# Fitting an antibody to a ribosomal protein acetyltransferase

The site on this bacterial [ribosomal protein uS5]-alanine N-acetyltransferase mixes exposed strand backbone, hydrophobic side chains, polar loops and acidic groups. An antibody Fv has to cover the greasy parts while finding partners for the polar groups it buries. All structures and binding effects here come from computation, not measurement.

Target sequence: MSEPLVLQTARCTLRQPTRDDAGAVAAFYVRNRDFHAPFEPRRPESYYEETYWQGQLEVNNREFVEGRSCRFFLFEKQCAKVIGTANFTGIMRLAMQACYLGYSLDQDYQGRGLMSEALKTMIDYAFSPTGMNLHRIMANHLPDNRRSETLLKKLGFEVEGYAREYLMIDGRWRDHVLTALTNRNWQPAQVD

Starting Fv: VH: EVQLVESGAEVKKPGASVKVSCKASGYTFKDYLIHWVRQAPGQRLEWMGWIHMKINAFKYSQKFQDRVTITRDTSASTAYMELSSLRSEDTAIYYCARLVGVNYLDEFSSSKKRRDYWGQGTLVTVSS VL: QSALTQPASVSGSPGQSITISCTGTSSNIGGNDYVSWFQQHPGKAPKLMLYDVSKRASGVSSRFSGSKSGNTASLTISGLQAEDEADYYCSSYAAFNTVVFGGGTKLTVL

In silico complex, binder last:
């Protein structure tokens, strides 16, 4: 596994899991299977096994090393319990300088501002000239996903469109609201 | 002018820890990384990790991740590197640096030349 | 730390040109242009000479130039002078600012 990027919030650590974390990752998905199902693509049964995650974490690491994604898991600071995910995917450079944001939070950790705290730190890093130096972050949500709608609005994401049959979610092609956050303070480079 | 000033030389016994400081001054923007790089006598430069001085973000080299802790005090513009469970092979000069990093928008290239900034180095001697 | 290979030493006479190589893989030197070269005199901190393969750092003589072909970057010093005698390190920046150094090359000016 390569060297992970670590972001710290007041209450969580955001990092890439190692092979030793595969059990905690699988447990997160097992605990939240029914809660997340209406909002996610269907998963094979192996998705809920530790051995699957040992392999998948290696794939995630390769994408990270290549600069194509950065997939964080939220860990409690007191223990190695995984309580959520927050991902930059589809990192695009050249004239675009943008990525997609996806996230999920454990059902028992809802309503405490944990994901807001985590995503604010991620956004700050993504827009930092010495971090990712991105201009734009896109986050798309199901029209009836009120938690995501509220959170993205709170973080300053603005609706840019509506995509019909955007993703296969829970066995059906589902429409999505398209939102983005633009770095108003973006600069071409820090020169000193 | 940007300057990085490190704490003084240290002599330690095996099994102890050392904490080196790096105070930055003279900068215009507060959004930067401090890298830590060490060099044992007669040996190559080894990257140890970095910390972001504005955002609580860091990265450790795989070699050092179990023993290194890199922290910062943003109000003092100071980064710290702590290395634990010291061994004789940890005897080295420890540098902090602001390196010329990746600029993904080089298409908008400025003709302005860039430079790095290094601390003076901190000798840590681990003697049995 | 073992990702980039440099020759251990190179020598030349005053006025000559010399080249120092730095070989990596397609995942670092071959995959991007974020290659730097550092000069280090005895007892001193390293100093950036070149970045982004071929761009000279502030205050660096035009006698220093850089290039890259495939997985190998090269530093060329023309009009060799006594003060060029130093250790030279290449580096490559990977995604999310991971840094990999070469093993270093001792340049002797005879």
């Amino acid at each position: 596994m390569s060297e992970p990027l670590v972001l710290q919030t007041a209450r969580c650590t955001l990092r890439q899991p190692t092979r030793d974390d595969a059990g905690a990752v699988a447990a997160f998905y097992v605990r939240n299977r029914d809660f997340h199902a209406p909002f996610e693509p269907r998963r094979p049964e192996s998705y809920y096994e530790e051995t699957y995650w040992q392999g998948q974490l290696e794939v995630n690491n390769r994408e990270f090393v290549e600069g194509r994604s950065c997939r964080f898991f939220l860990f409690e600071k007191q223990c190695a319990k995984v309580i959520g995910t927050a991902n930059f995917t589809g990192i695009m450079r050249l004239a675009m300088q943008a990525c997609y944001l996806g996230y999920s939070l454990d059902q028992d950790y809802q309503g405490r501002g944990l994901m807001s705290e985590a995503l604010k730190t991620m956004i700050d890093y993504a827009f930092s000239p010495t971090g990712m130096n991105l201009h734009r972050i896109m986050a798309n949500h199901l029209p009836d996903n009120r938690r995501s709608e509220t959170l993205l609005k709170k973080l300053g994401f603005e609706v840019e469109g509506y995509a019909r049959e955007y993703l296969m979610i829970d066995g059906r092609w589902r429409d999505h609201v398209l939102t983005a956050l633009t770095n108003r303070n973006w600069q071409p480079a820090q020169v000193d | 002018e940007v300057q990085l000033v490190e704490s003084g030389a240290e002599v330690k016994k095996p099994g102890a820890s050392v904490k080196v400081s790096c105070k930055a001054s003279g900068y215009t923007f507060k959004d930067y990384l401090i890298h830590w790089v060490r060099q044992a006598p007669g040996q190559r430069l080894e990257w140890m990790g970095w910390i972001h001085m504005k955002i609580n973000a860091f990265k450790y080299s795989q070699k050092f991740q179990d023993r290194v802790t890199i922290t910062r005090d943003t109000s003092a513009s100071t980064a710290y590197m702590e290395l634990s469970s010291l061994r004789s092979e940890d005897t080295a000069i420890y540098y902090c640096a602001r390196l010329v990093g990746v600029n993904y928008l080089d298409e908008f290239s400025s003709s302005k030349k860039r430079r790095d900034y290094w601390g003076q180095g901190t000798l840590v001697t681990v003697s049995s | 730390q073992s990702a980039l290979t440099q020759p251990a030493s190179v020598s030349g006479s005053p006025g000559q040109s010399i080249t120092i190589s730095c070989t990596g893989t397609s995942s670092n030197i071959g995959g991007n242009d974020y290659v730097s070269w550092f000069q280090q005199h005895p007892g001193k901190a390293p100093k950036l000479m070149l970045y982004d393969v071929s761009k000279r750092a502030s205050g660096v003589s035009s006698r220093f130039s850089g290039s890259k072909s495939g997985n190998t970057a090269s530093l060329t010093i023309s009009g060799l002078q006594a003060e060029d005698e130093a250790d030279y390190y290449c580096s490559s920046y990977a995604a999310f600012n991971t840094v990999v150094f070469g093993g270093g090359t001792k340049l002797t000016v005879l």

Numbering is sequential along each chain, and antibody residues are labelled heavy or light.

## Near the two ends of the target chain

For the heavy V100E variant, predicted affinity declines steeply. The CDR-H3 valine has no consistent contact with the target, whereas glutamate brings a negative charge near target D192. The pose shifts, and the contact of heavy K59 with target P4 disappears, as does the hydrogen bond from heavy D31 to the target T130 backbone. Charge repulsion is a plausible cause.

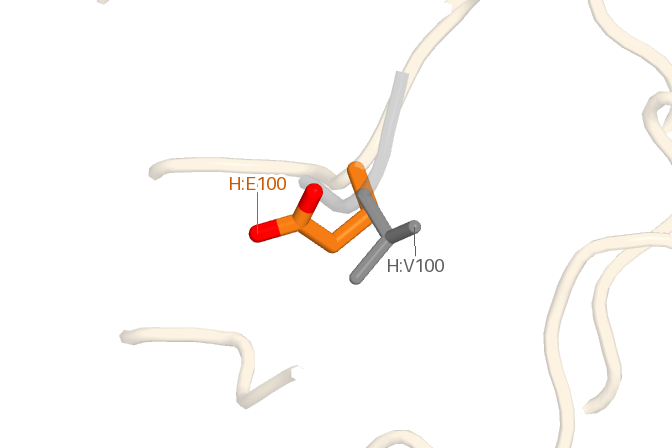
Heavy V100E, with the old side chain gray and the new one orange; target residues, blue in these close-ups, are too distant to be drawn here. In every panel, a dashed line is a polar contact in that particular model; the text counts only contacts that most of the models share.

The light T98Q form is predicted to perform much worse than the best design so far, still the starting Fv. This CDR-L3 threonine only grazes target E3, yet with glutamine the complex has no reliable pose. So slight a contact does not explain the loss.

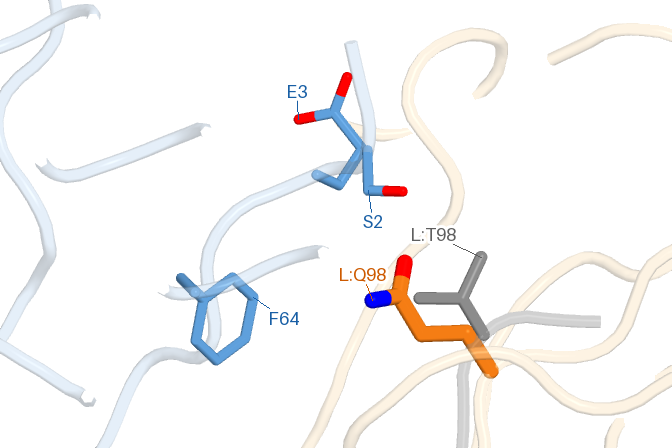
Light T98Q beside target S2, E3 and F64.

## The strand edge and the CDR-H3 patch

In the modelled complex, heavy F58K is a strongly affinity-reducing mutation. In CDR-H2, heavy F58 forms a backbone hydrogen bond with target V6 and rests its ring against target V6 and Q8. Lysine leaves the binding mode uncertain. It could make the same backbone bond, which suggests that the flat ring matters too.

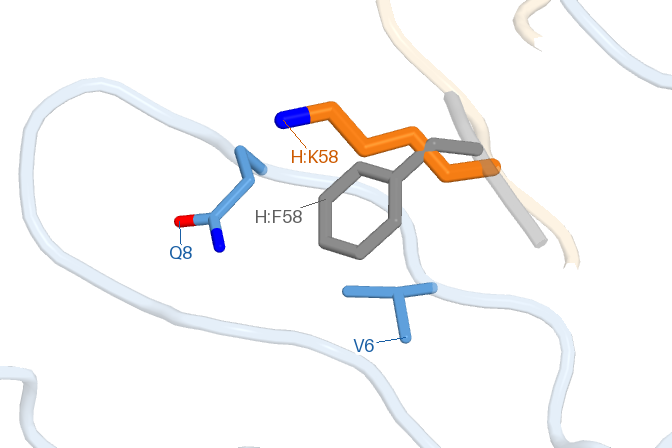
Heavy F58K laid onto the earlier pose, with target V6 and Q8.

Heavy F58M+L105F hurts predicted binding badly. Methionine removes the same ring, while phenylalanine replaces a CDR-H3 leucine that lies against target Q97, W186 and P188. Both newcomers are hydrophobic, but no convincing complex emerges, and the blame cannot be divided between them.

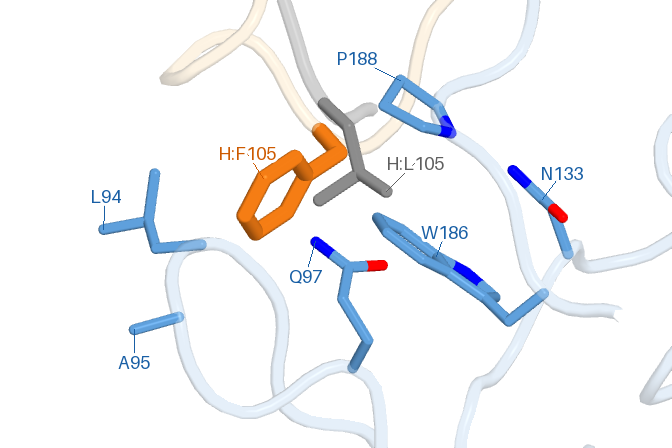
Heavy L105F among target L94, A95, Q97, N133, W186 and P188.

## Around the target's S128–T130 loop

The bottom line on heavy D31Y is far poorer predicted binding. The CDR-H1 aspartate hydrogen-bonds to target S128 and T130, including the T130 backbone, and touches target P129. With tyrosine, the Fv cannot be placed reliably. A bulky ring probably cannot stand in for a compact carboxylate that accepts several hydrogen bonds.

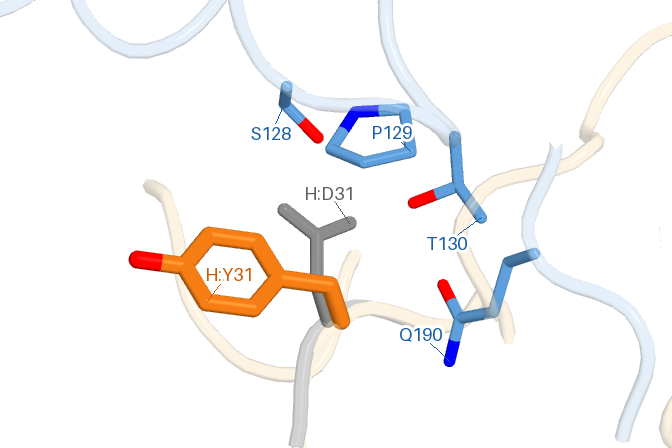
Heavy D31Y laid onto the earlier pose, with target S128, P129, T130 and Q190.

For heavy I55P+Y104G, computed affinity falls sharply. Heavy I55 sits against helical target residues D124 and Y125, while heavy Y104 leans on target R93 and hydrogen-bonds through its backbone to target Q97. The variant has no dependable pose. Proline restricts the backbone, and glycine loosens it and removes a ring, so either could be responsible.

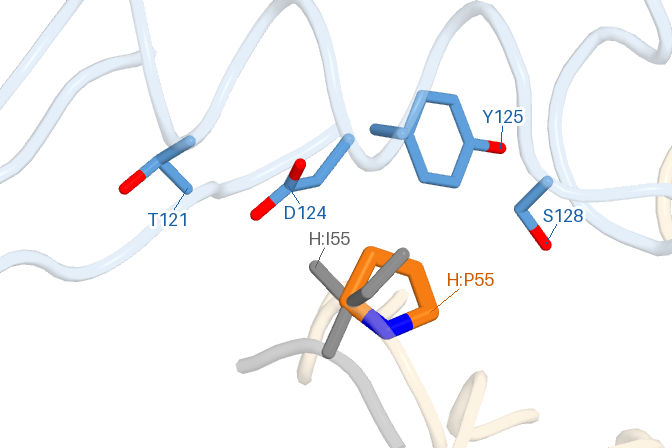
Heavy I55P laid onto the earlier pose, with target T121, D124, Y125 and S128.

Against the target, heavy T28Y+K112L is predicted to fare far worse than the best design so far. Heavy T28 in CDR-H1 just brushes target D192, and heavy K112 in CDR-H3 has no lasting target contact. The pose becomes uncertain, which these sparse contacts do not explain.

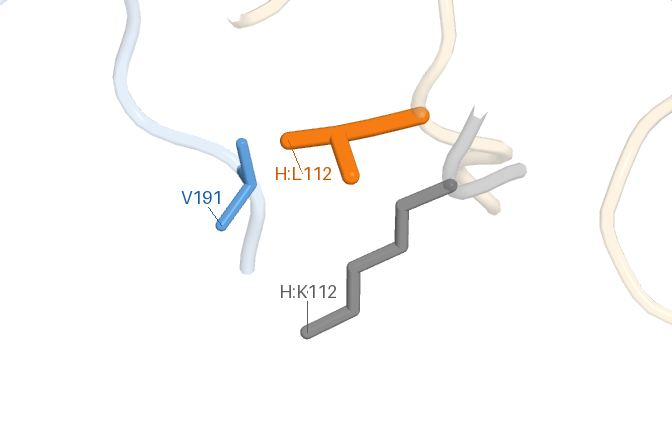
Heavy K112L laid onto the earlier pose, near target V191.

Heavy L33I greatly reduces modelled affinity. The CDR-H1 leucine nestles against target T130, and its isomer yields no trustworthy complex. Isoleucine branches closer to the backbone, so shape may matter here beyond hydrophobicity.

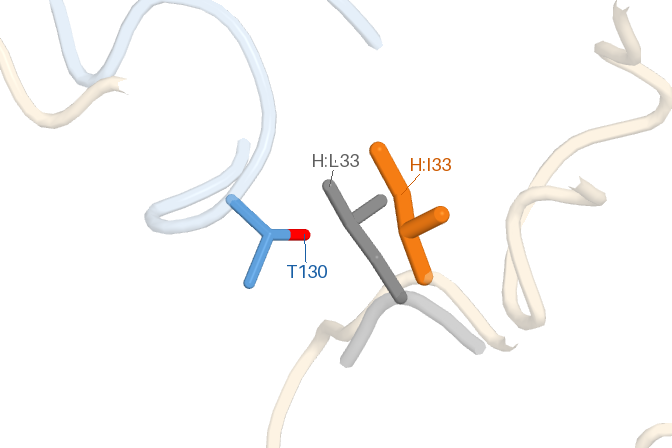
Heavy L33I next to target T130.

Heavy T28Y alone is severely harmful to predicted binding. Swapping the threonine that skims target D192 for a large ring again leaves the pose unresolved, for reasons the contacts do not reveal. This mutation is enough to account for the earlier pair's result, leaving the effect of heavy K112L unknown.

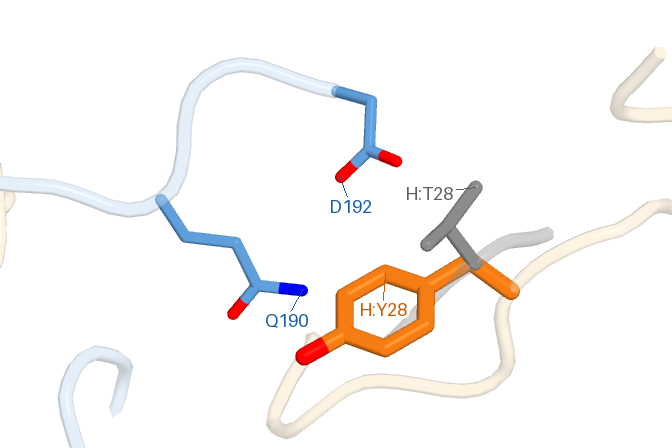
Heavy T28Y laid onto the earlier pose, with target Q190 and D192.

For heavy D31S+R98K, the verdict is much poorer computed binding. Serine removes the carboxylate that engages target S128 and T130, while lysine keeps the charge of a CDR-H3 arginine in marginal contact with target D192. No clear binding mode remains. The result fits a need for aspartate at heavy 31, though the lysine may also contribute.

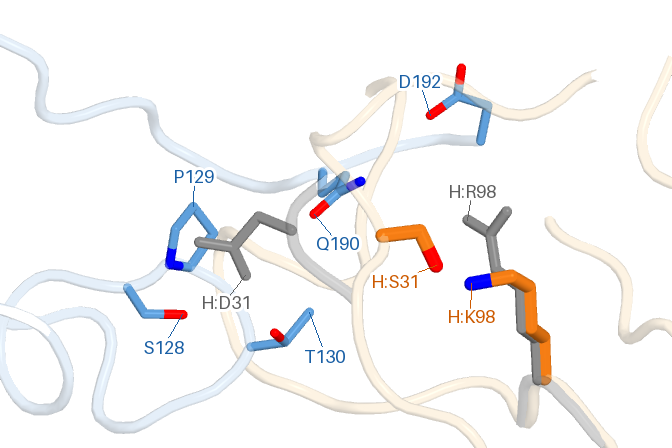
Heavy D31S+R98K laid onto the earlier pose, with target S128, P129, T130, Q190 and D192.

## CDR-H2 and the CDR3 loops

For the heavy N56V variant, expected affinity drops a long way. The asparagine lies against target Q8, and their backbones share a hydrogen bond. With valine the pose is in doubt. Asparagine tolerates turn geometries that beta-branched valine resists, so the mutation may distort the loop presenting that backbone.

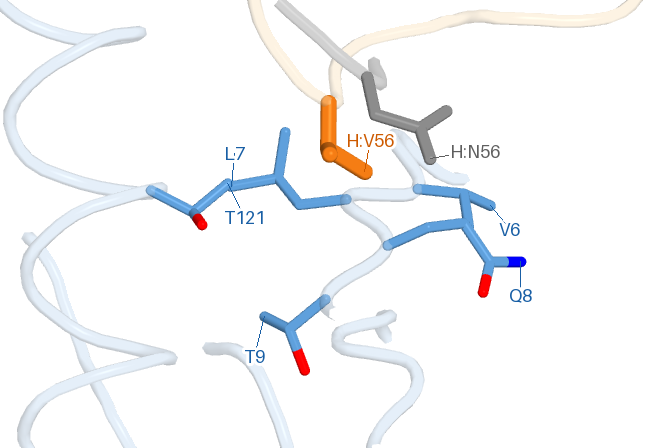
Heavy N56V laid onto the earlier pose, with target V6, L7, Q8, T9 and T121.

The heavy F58Y form is predicted to perform better than the best design so far. Tyrosine keeps both the backbone bond and the side-chain contact with target V6, and the contact with target Q8 becomes a hydrogen bond. Unlike lysine or methionine, it preserves the ring, and its hydroxyl probably suits the glutamine amide. This mutation is carried forward.

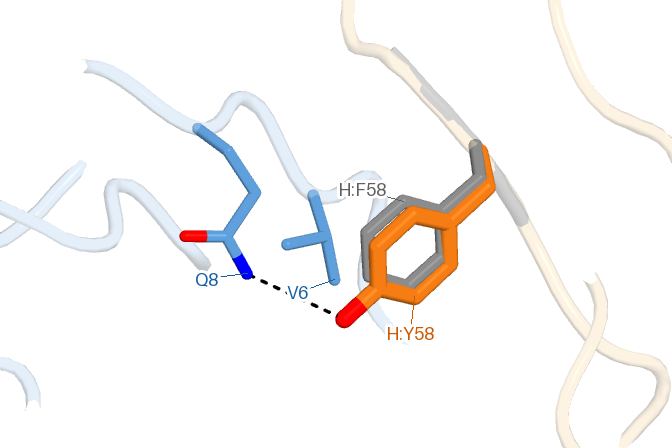
Heavy F58Y with target V6 and Q8.

Heavy Y58F + light F96M is a strongly affinity-reducing combination in the prediction. It gives up the new hydrogen bond to target Q8 and removes the CDR-L3 ring that sits among target L5, F64, C70 and M132. No credible pose results. Since the starting Fv holds a pose with heavy F58, the methionine is the likely cause, perhaps filling this hydrophobic cluster less well. Heavy Y58 stays.

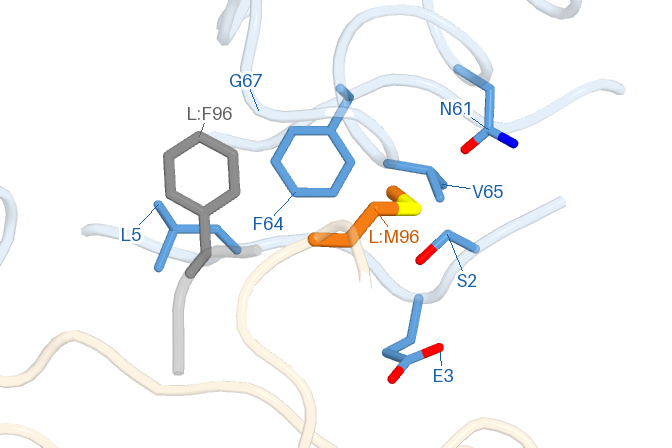
Light F96M laid onto the earlier pose, with target S2, E3, L5, N61, F64, V65 and G67.

Heavy I55L+L105Y helps predicted binding. Leucine at heavy 55 retains the contacts with target D124 and Y125. Heavy L105 touches target L94 and W186 in the best design so far, and tyrosine extends this to target A95 and Q97. Heavy Y104 also gains contact with target M132. Broader coverage by CDR-H3 may explain the gain, but neither mutation is tested alone. Both are kept.

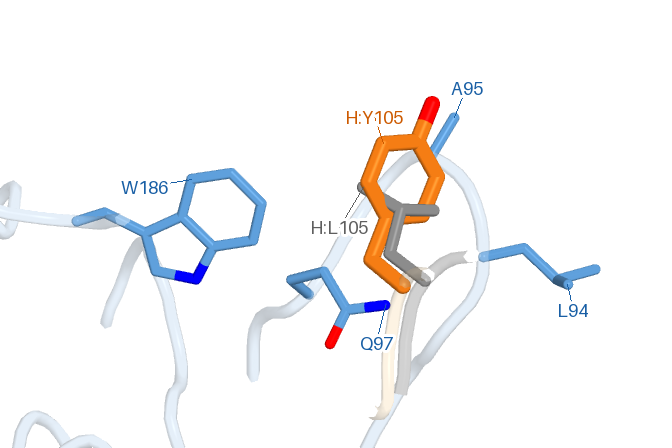
Heavy L105Y with target L94, A95, Q97 and W186.

## What this target asks of a binder

The best design overall carries heavy I55L+F58Y+L105Y and is predicted to bind better than the starting Fv, with a confidently modelled interface.

Final Fv: VH: EVQLVESGAEVKKPGASVKVSCKASGYTFKDYLIHWVRQAPGQRLEWMGWIHMKLNAYKYSQKFQDRVTITRDTSASTAYMELSSLRSEDTAIYYCARLVGVNYYDEFSSSKKRRDYWGQGTLVTVSS VL: QSALTQPASVSGSPGQSITISCTGTSSNIGGNDYVSWFQQHPGKAPKLMLYDVSKRASGVSSRFSGSKSGNTASLTISGLQAEDEADYYCSSYAAFNTVVFGGGTKLTVL

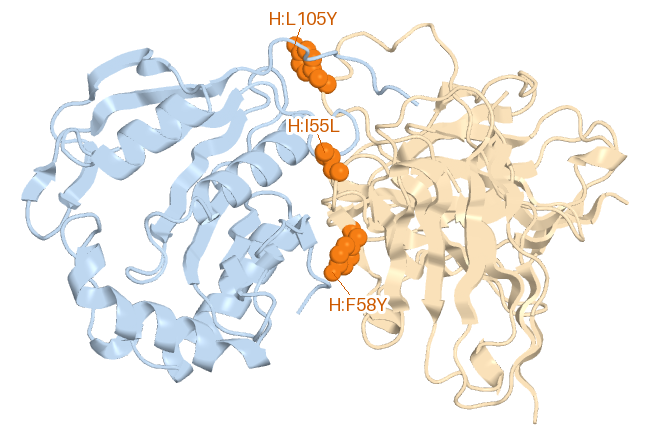
The final complex, with the target pale blue, the Fv pale orange and the side chains that differ from the start as orange spheres.

The predictions favor a CDR-H2 that pairs backbone to backbone with target V6 and Q8, using asparagine at heavy 56 and tyrosine at heavy 58. At the target's S128–T130 loop, they favor the hydrogen bonds of heavy D31 and H52, with leucine at heavy 33.

For the hydrophobic surfaces, the favored design places light F96 against the cluster around target F64, heavy W50 and L55 against target Y125, and tyrosines at heavy 104 and 105 across the patch from target R93 to Q97. In the final model, heavy K59 and R114 form salt bridges with target E3 and D192, respectively.

The predictions argue against negative charge near target D192, losing the rings at heavy 58 or light 96, and beta-branching at heavy 33 or 56. They also disfavor tyrosine at heavy 28 or 31 and glutamine at light 98, a reminder that even lightly contacting positions may have little room for change.